A phenylalanine, flanked by valines and edged with acidic side chains, marks a mostly helical binding site on an HPt domain-containing protein from an unclassified Picosynechococcus. That protein is the target here, and its partner is an 88-residue minibinder.

Target sequence: MFDDSRLAAEISLDDLMEIVSDDVEVLKDVLKSFLEDAPKLLQEMQNGLLSQDLETIERNAHTLKSNSRLFRAKIFAEQCQALEDNARQSNWSSVTVQVPKLCQNFQVIARVLTAKLEQL

Starting binder: MESDAEEGARAIRFAVRFRRRLSEAEGRDGEEAREELAGNIDEALAFLRENARRYEARGYDLDDEAVPYVFLFRVFIRILERYRRRQQ

This is the structural model for those sequences.
Amino acid sequence: MFDDSRLAAEISLDDLMEIVSDDVEVLKDVLKSFLEDAPKLLQEMQNGLLSQDLETIERNAHTLKSNSRLFRAKIFAEQCQALEDNARQSNWSSVTVQVPKLCQNFQVIARVLTAKLEQL
Amino acid sequence: MESDAEEGARAIRFAVRFRRRLSEAEGRDGEEAREELAGNIDEALAFLRENARRYEARGYDLDDEAVPYVFLFRVFIRILERYRRRQQ
Repeated sequence: MFDDSRLAAEISLDDLMEIVSDDVEVLKDVLKSFLEDAPKLLQEMQNGLLSQDLETIERNAHTLKSNSRLFRAKIFAEQCQALEDNARQSNWSSVTVQVPKLCQNFQVIARVLTAKLEQL
Repeated sequence: MESDAEEGARAIRFAVRFRRRLSEAEGRDGEEAREELAGNIDEALAFLRENARRYEARGYDLDDEAVPYVFLFRVFIRILERYRRRQQ
């Protein structure tokens, strides 16, 4: 069992569909917005590594964590939480490793969500 | 005594219903119905923007397991902005 399969297996649109009262067009708009916004949050975290800006990393990790829970991406959200905590605690040795890993793991999330979006 | 989650859910239901009415008006309604809904778009945007501001201020204070209402409000803001541009 690789981490990629665990990241993929938990993804579900069921909670979001309930939140938007079964409106598929709104569901599509939420998915599209997440897929558009999340890479920008990750880019800002990468920029924060370069400029040694822990507040930017912490803030963007928090937002990505919260948004990812809409899709039941709990493992990914826990990774965002760990990054948020380490950024808050100024743990640079962890932060420099965690940001690239989060970018890599997001590719798995994005692939699953893109496939689900295409099936709506 | 409404919680943040109850208030947020109610606001989302309003936004979903409003978007549905805009879609229906676009397809079938006469000029008068479109003019009324166009006026109401600005009020709905103000409501959604105010809620986004309020919930954004609580972003780090909200339960980590909570629905990300700021993100959802902003999705609806994008939707309504598209409708408003089409009316111009």

All structures and binding outcomes below are predicted, not measured. Each variant is built from and compared with the template, the best design so far.

The first variant is Arg19→Tyr + Val75→Phe. In the starting binder, Arg19 on helix 1 rests against target Val26, and Val75 on helix 3 against target Asp29 and Val30. Predicted binding is reduced. Tyr19 hydrogen-bonds to target Asp29 and Phe75 reaches target Ser33, but binder Pro68 and Ile79 lose packing. The larger rings may shift the fit, though neither can be singled out.

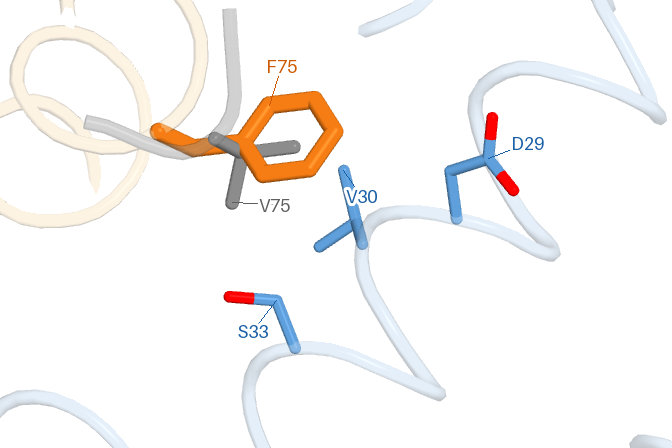
Val75→Phe beside target Asp29, Val30 and Ser33, with the old side chain gray, the new one orange and target residues blue. Throughout, dashed lines are the polar contacts of just the one model drawn; the description keeps to bonds found in a majority of the models.

Arg13→Tyr + Glu65→Lys replaces a helix 1 arginine with no steady partner and a loop glutamate that grazes target Arg69. Predicted binding is essentially unchanged, so the template stays. Tyr13 brushes target Ser21 and Lys65 makes no lasting contact, suggesting that both positions are peripheral.

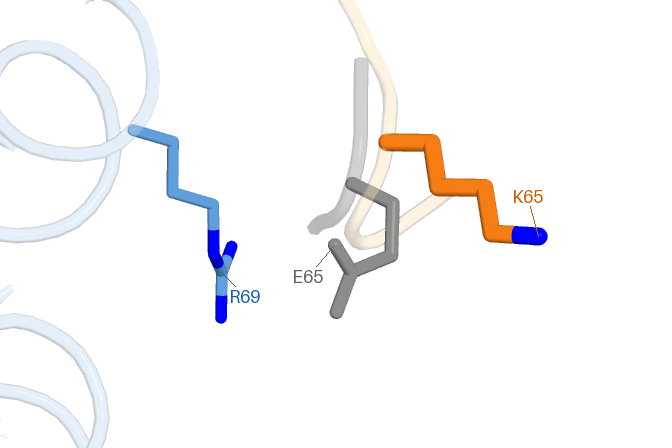
Glu65→Lys, shown with target Arg69.

Val16→Lys puts a charge where helix 1 packs against target Val20. Predicted affinity decreases sharply. The lysine hydrogen-bonds to target Ser21 and the Val20 backbone and lies against Asp23, but these contacts may not repay the cost of partly burying a long, charged side chain.

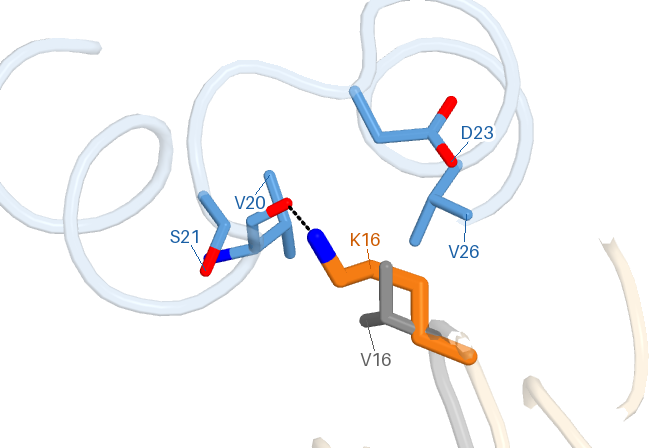
Val16→Lys among target Val20, Ser21, Asp23 and Val26.

Ile12→Val + Leu80→Phe alters a helix 1 residue that skims target Ile19 and a helix 3 residue with no steady target contact. Predicted binding is improved, and this becomes the template. Val12 still only skims Ile19 and Phe80 finds no target partner, so the contacts explain neither the gain nor which substitution supplies it.

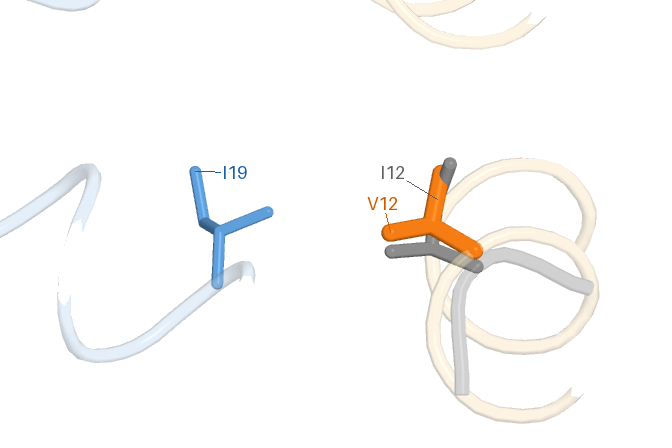
Ile12→Val next to target Ile19.

Next comes Tyr60→Pro + Arg78→Lys. In the template, loop residue Tyr60 touches target Glu58 and His62, while Arg78 on helix 3 hydrogen-bonds to target Ser33 and forms a salt bridge with Asp37. Predicted affinity holds about level, and neither substitution is kept. Pro60 loses contact and Lys78 only grazes the target, so the original interactions look dispensable.

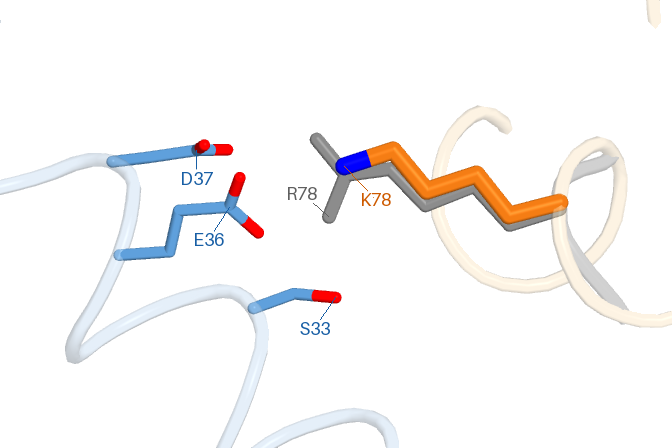
Arg78→Lys near target Ser33, Glu36 and Asp37.

Val16→Ala shortens the side chain lying against target Val20. This leaves predicted binding about the same, and valine stays. Alanine makes only glancing contact with target Val20, Ser21 and Asp23, which suggests that lysine's problem was its charge or length more than the missing valine.

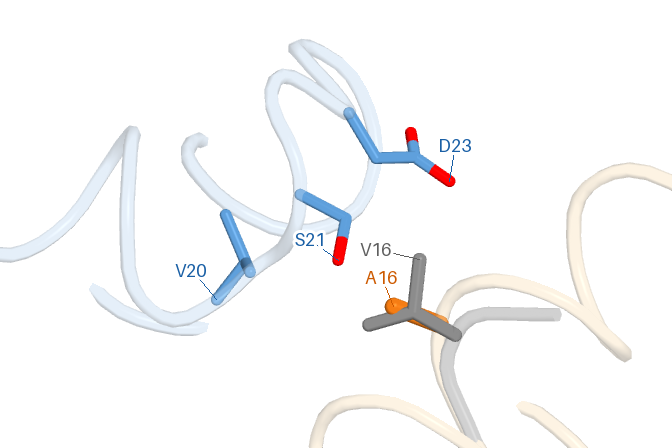
Val16→Ala with target Val20, Ser21 and Asp23.

Phe71→Tyr adds a hydroxyl to a helix 3 ring nestled among target Val30, Ser33, Phe34, Asn67 and Leu70. Predicted affinity decreases. Tyrosine hydrogen-bonds to target Asp37 and the backbone of Ser33 and Phe34, but leaves Val30 and Leu70, and binder Arg82 loses its salt bridge to target Asp29. Satisfying the hydroxyl seems to pull the ring from its hydrophobic seat.

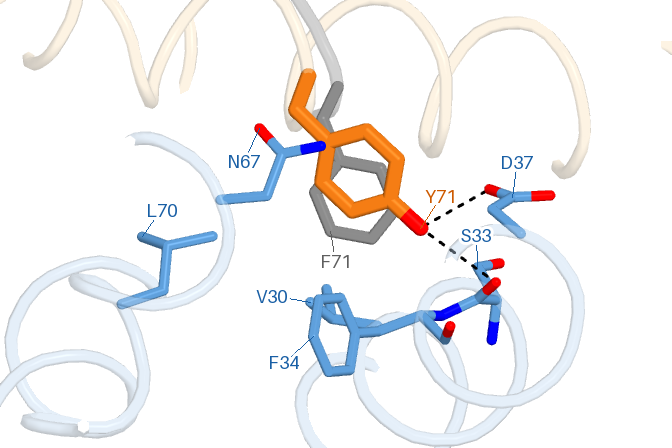
Phe71→Tyr amid target Val30, Ser33, Phe34, Asp37, Asn67 and Leu70.

Arg19→Lys + Phe71→Met changes that same ring, along with an arginine that now pairs with target Asp23. Predicted binding shows little change, and the template stands. Met71 keeps only target Ser33 and Phe34, while Lys19 forms salt bridges with target Asp23 and Glu25. Methionine may be an adequate nonpolar stand-in, or the lysine may offset a loss.

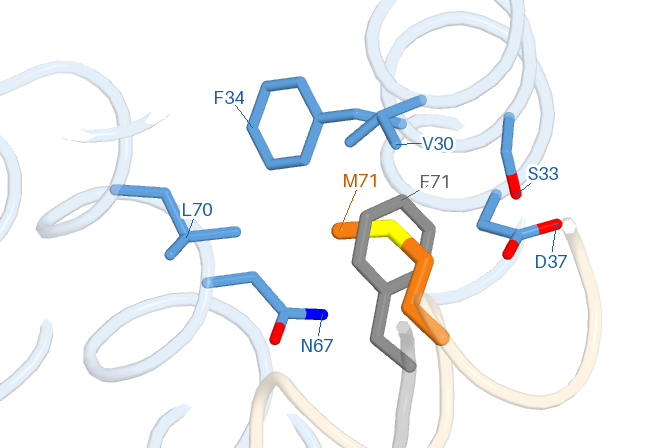
Phe71→Met amid target Val30, Ser33, Phe34, Asp37, Asn67 and Leu70.

In Pro68→Asn + Phe76→Val, the loop proline starts against target Ser66 and Leu70, and the helix 3 phenylalanine against target Val26. Predicted binding is greatly reduced. Asn68 adds hydrogen bonds to target Ser66 and Asn67, but Val76 no longer reaches Val26. Lost hydrophobic cover, a looser loop, or both could be responsible.

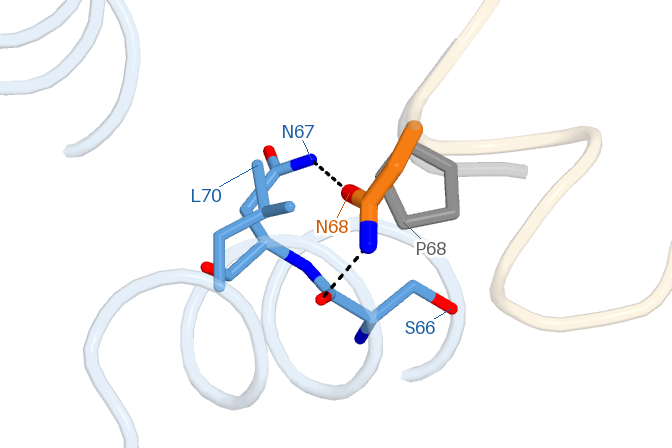
Pro68→Asn beside target Ser66, Asn67 and Leu70.

Leu22→Val trims a helix 1 residue that has no steady contact with the target. Predicted affinity increases, and the substitution joins the template. Val22 also stays off the interface, but binder Val12 now packs against target Ile19, perhaps because helix 1 settles differently.

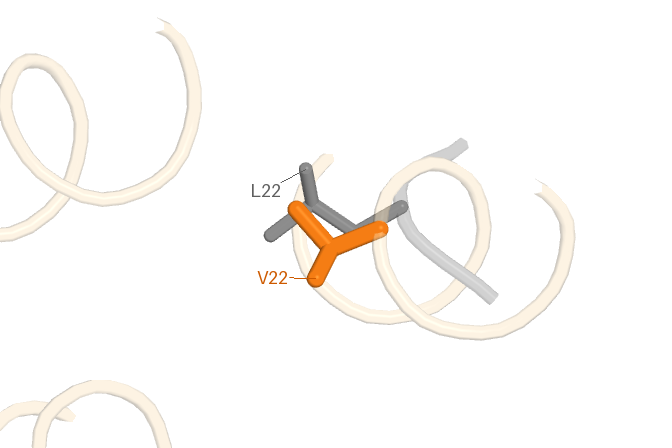
Leu22→Val, with no target residue close enough to draw.

Leu72→Phe enlarges a helix 3 side chain that sits on target Val30. The result is reduced predicted binding. The ring keeps Val30 and adds target Leu16, Ile19 and Leu70, while binder Val12 loses its hold on Ile19. The extra contacts may reflect crowding.

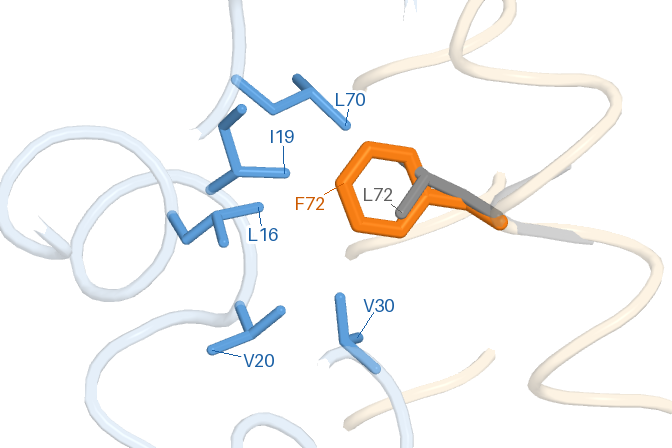
Leu72→Phe among target Leu16, Ile19, Val20, Val30 and Leu70.

Asp63→Tyr + Asp64→Asn removes two loop charges, of which only Asp64 even brushes the target, at His62. Predicted affinity is effectively unchanged, and the pair is not retained. Both new residues graze target His62, and binder Glu65 gains a salt bridge to target Arg69. This stretch of loop appears to contribute little.

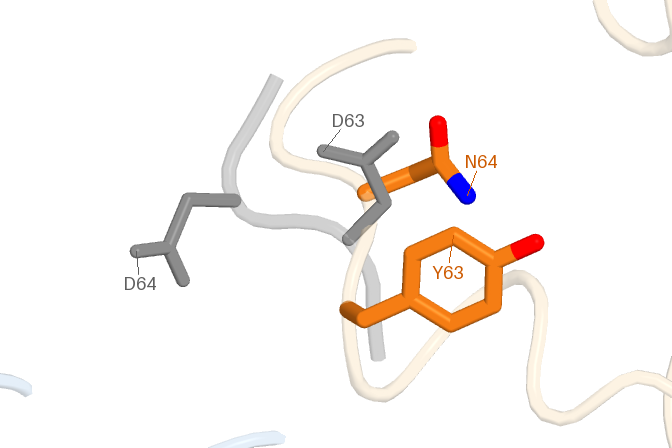
Asp63→Tyr + Asp64→Asn, with the old binder laid onto the new pose and no target residue near enough to draw.

Arg78→Asn changes only the residue bonded to target Ser33 and Asp37. Predicted binding stays about where it was, as does the template. Asparagine makes no steady contact, so arginine's bonds probably bring little net benefit, as is common where water competes for polar groups.

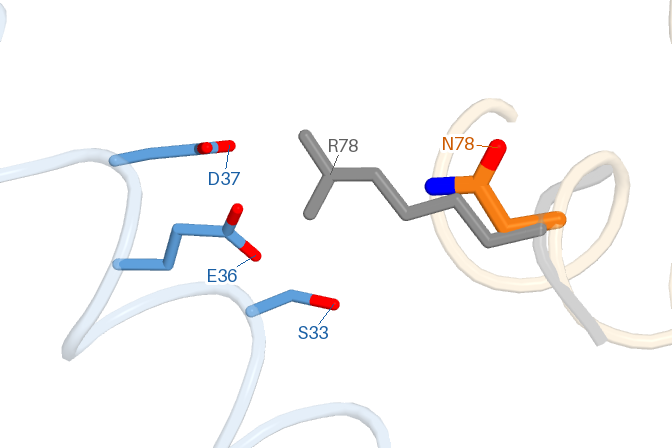
Arg78→Asn near target Ser33, Glu36 and Asp37.

Leu72→Gln + Phe76→Tyr adds polarity to the residues covering target Val30 and Val26. Predicted affinity decreases steeply. The binder cannot be placed reliably, so there are no new contacts to read, but polar groups are probably a poor match for those valines.

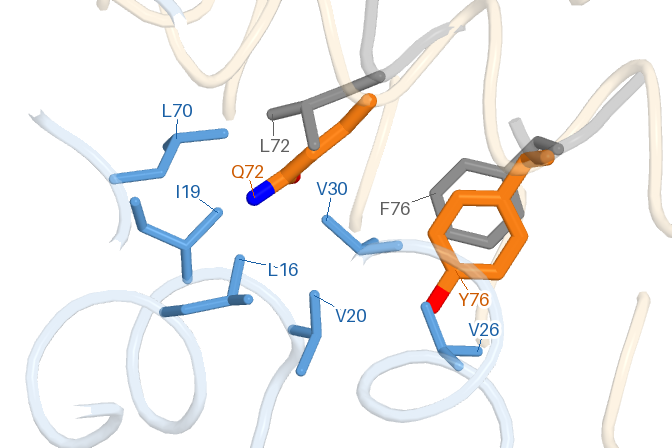
Leu72→Gln + Phe76→Tyr laid onto the template's pose, near target residues including Val26 and Val30.

Arg82→Ile replaces the helix 3 arginine that forms a salt bridge with target Asp29. Predicted binding is reduced. Isoleucine finds no steady partner, and binder Val16 and Ile79 lose contact with target Asp23 and Val26, respectively. Unlike the charge pair at binder position 78, this one seems to help seat the helix.

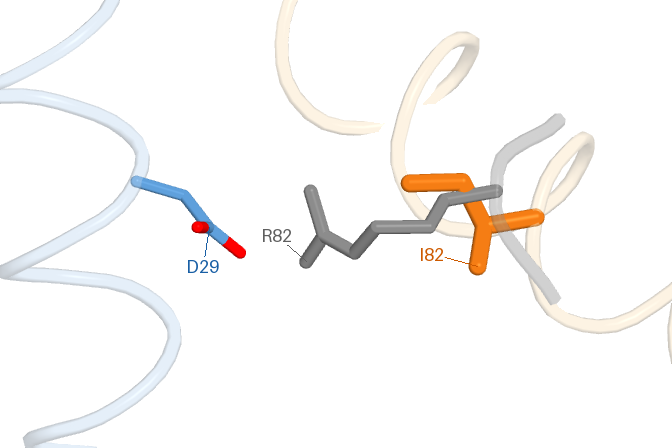
Arg82→Ile opposite target Asp29.

Leu72→Lys + Phe76→Glu places charges where the binder meets target Val30 and Val26. A large decrease in predicted affinity follows. No trustworthy pose emerges, plausibly because stripping water from charged groups is costly against a nonpolar surface.

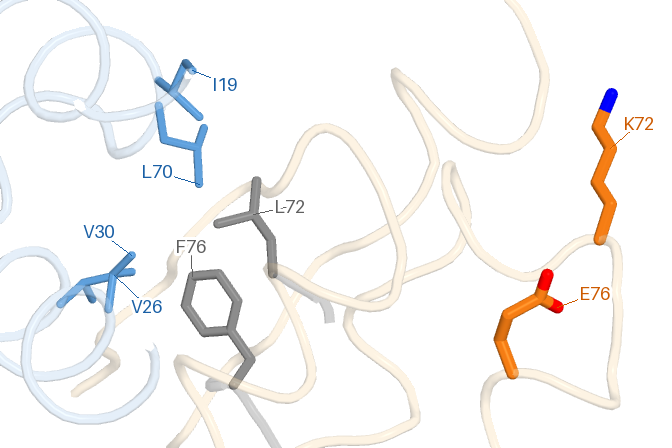
Leu72→Lys + Phe76→Glu laid onto the template's pose, with target Ile19, Val26, Val30 and Leu70.

Leu72→Tyr swaps the leucine on target Val30 for a hydroxyl-bearing ring. Predicted binding is strongly reduced. Like phenylalanine, tyrosine touches target Leu16, Ile19, Val30 and Leu70, and binder Val12 again loses Ile19. A hydroxyl in these greasy surroundings may add a penalty on top of crowding.

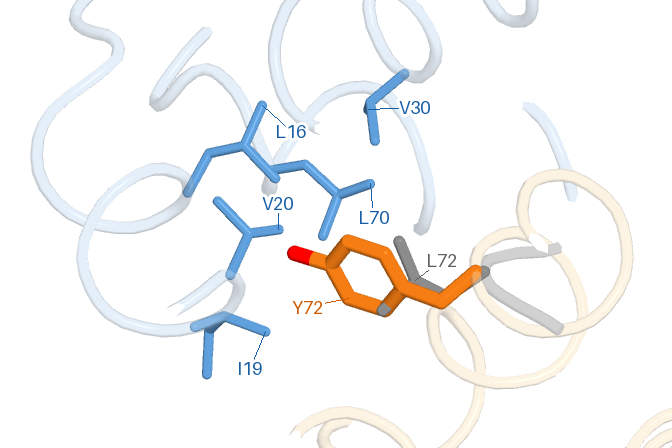
Leu72→Tyr among target Leu16, Ile19, Val20, Val30 and Leu70.

The best design overall carries Ile12→Val + Leu22→Val + Leu80→Phe. Its predicted binding is greatly improved over the start, and its interface is modelled with confidence.

Final binder: MESDAEEGARAVRFAVRFRRRVSEAEGRDGEEAREELAGNIDEALAFLRENARRYEARGYDLDDEAVPYVFLFRVFIRIFERYRRRQQ

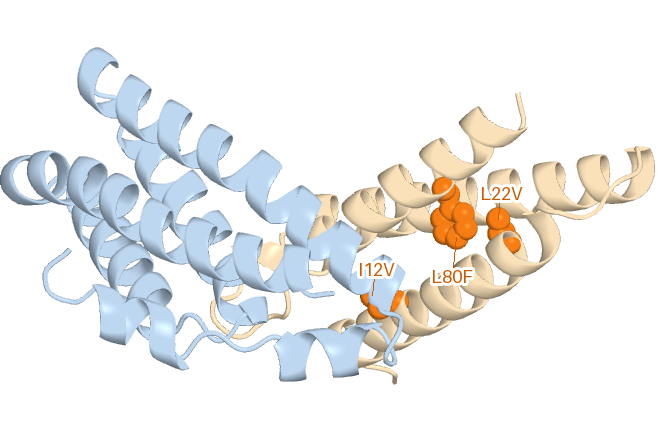
The final complex, with the target pale blue, the binder pale orange and side chains that differ from the start as orange spheres.

Against this target, the predictions favor a nonpolar face on binder helix 3: Phe71 against target Phe34 and its neighbors, Leu72 and Val75 on target Val30, and Phe76 and Ile79 on target Val26. Around that core, they favor keeping binder Arg82 paired with target Asp29, a small nonpolar residue at position 16 against target Val20, and probably Pro68 in the loop. Binder Val12 meets target Ile19 and binder Arg19 pairs with target Asp23, while positions 13, 60, 63 to 65 and 78 tolerate the substitutions tried.

The predicted gains come from modest hydrophobic changes at or beyond the edge of the interface. The things to avoid in the binder are aromatic rings at 72, tyrosine at 71, lysine at 16, and polar or charged pairs at 72 and 76, even when a substitution promises extra contacts.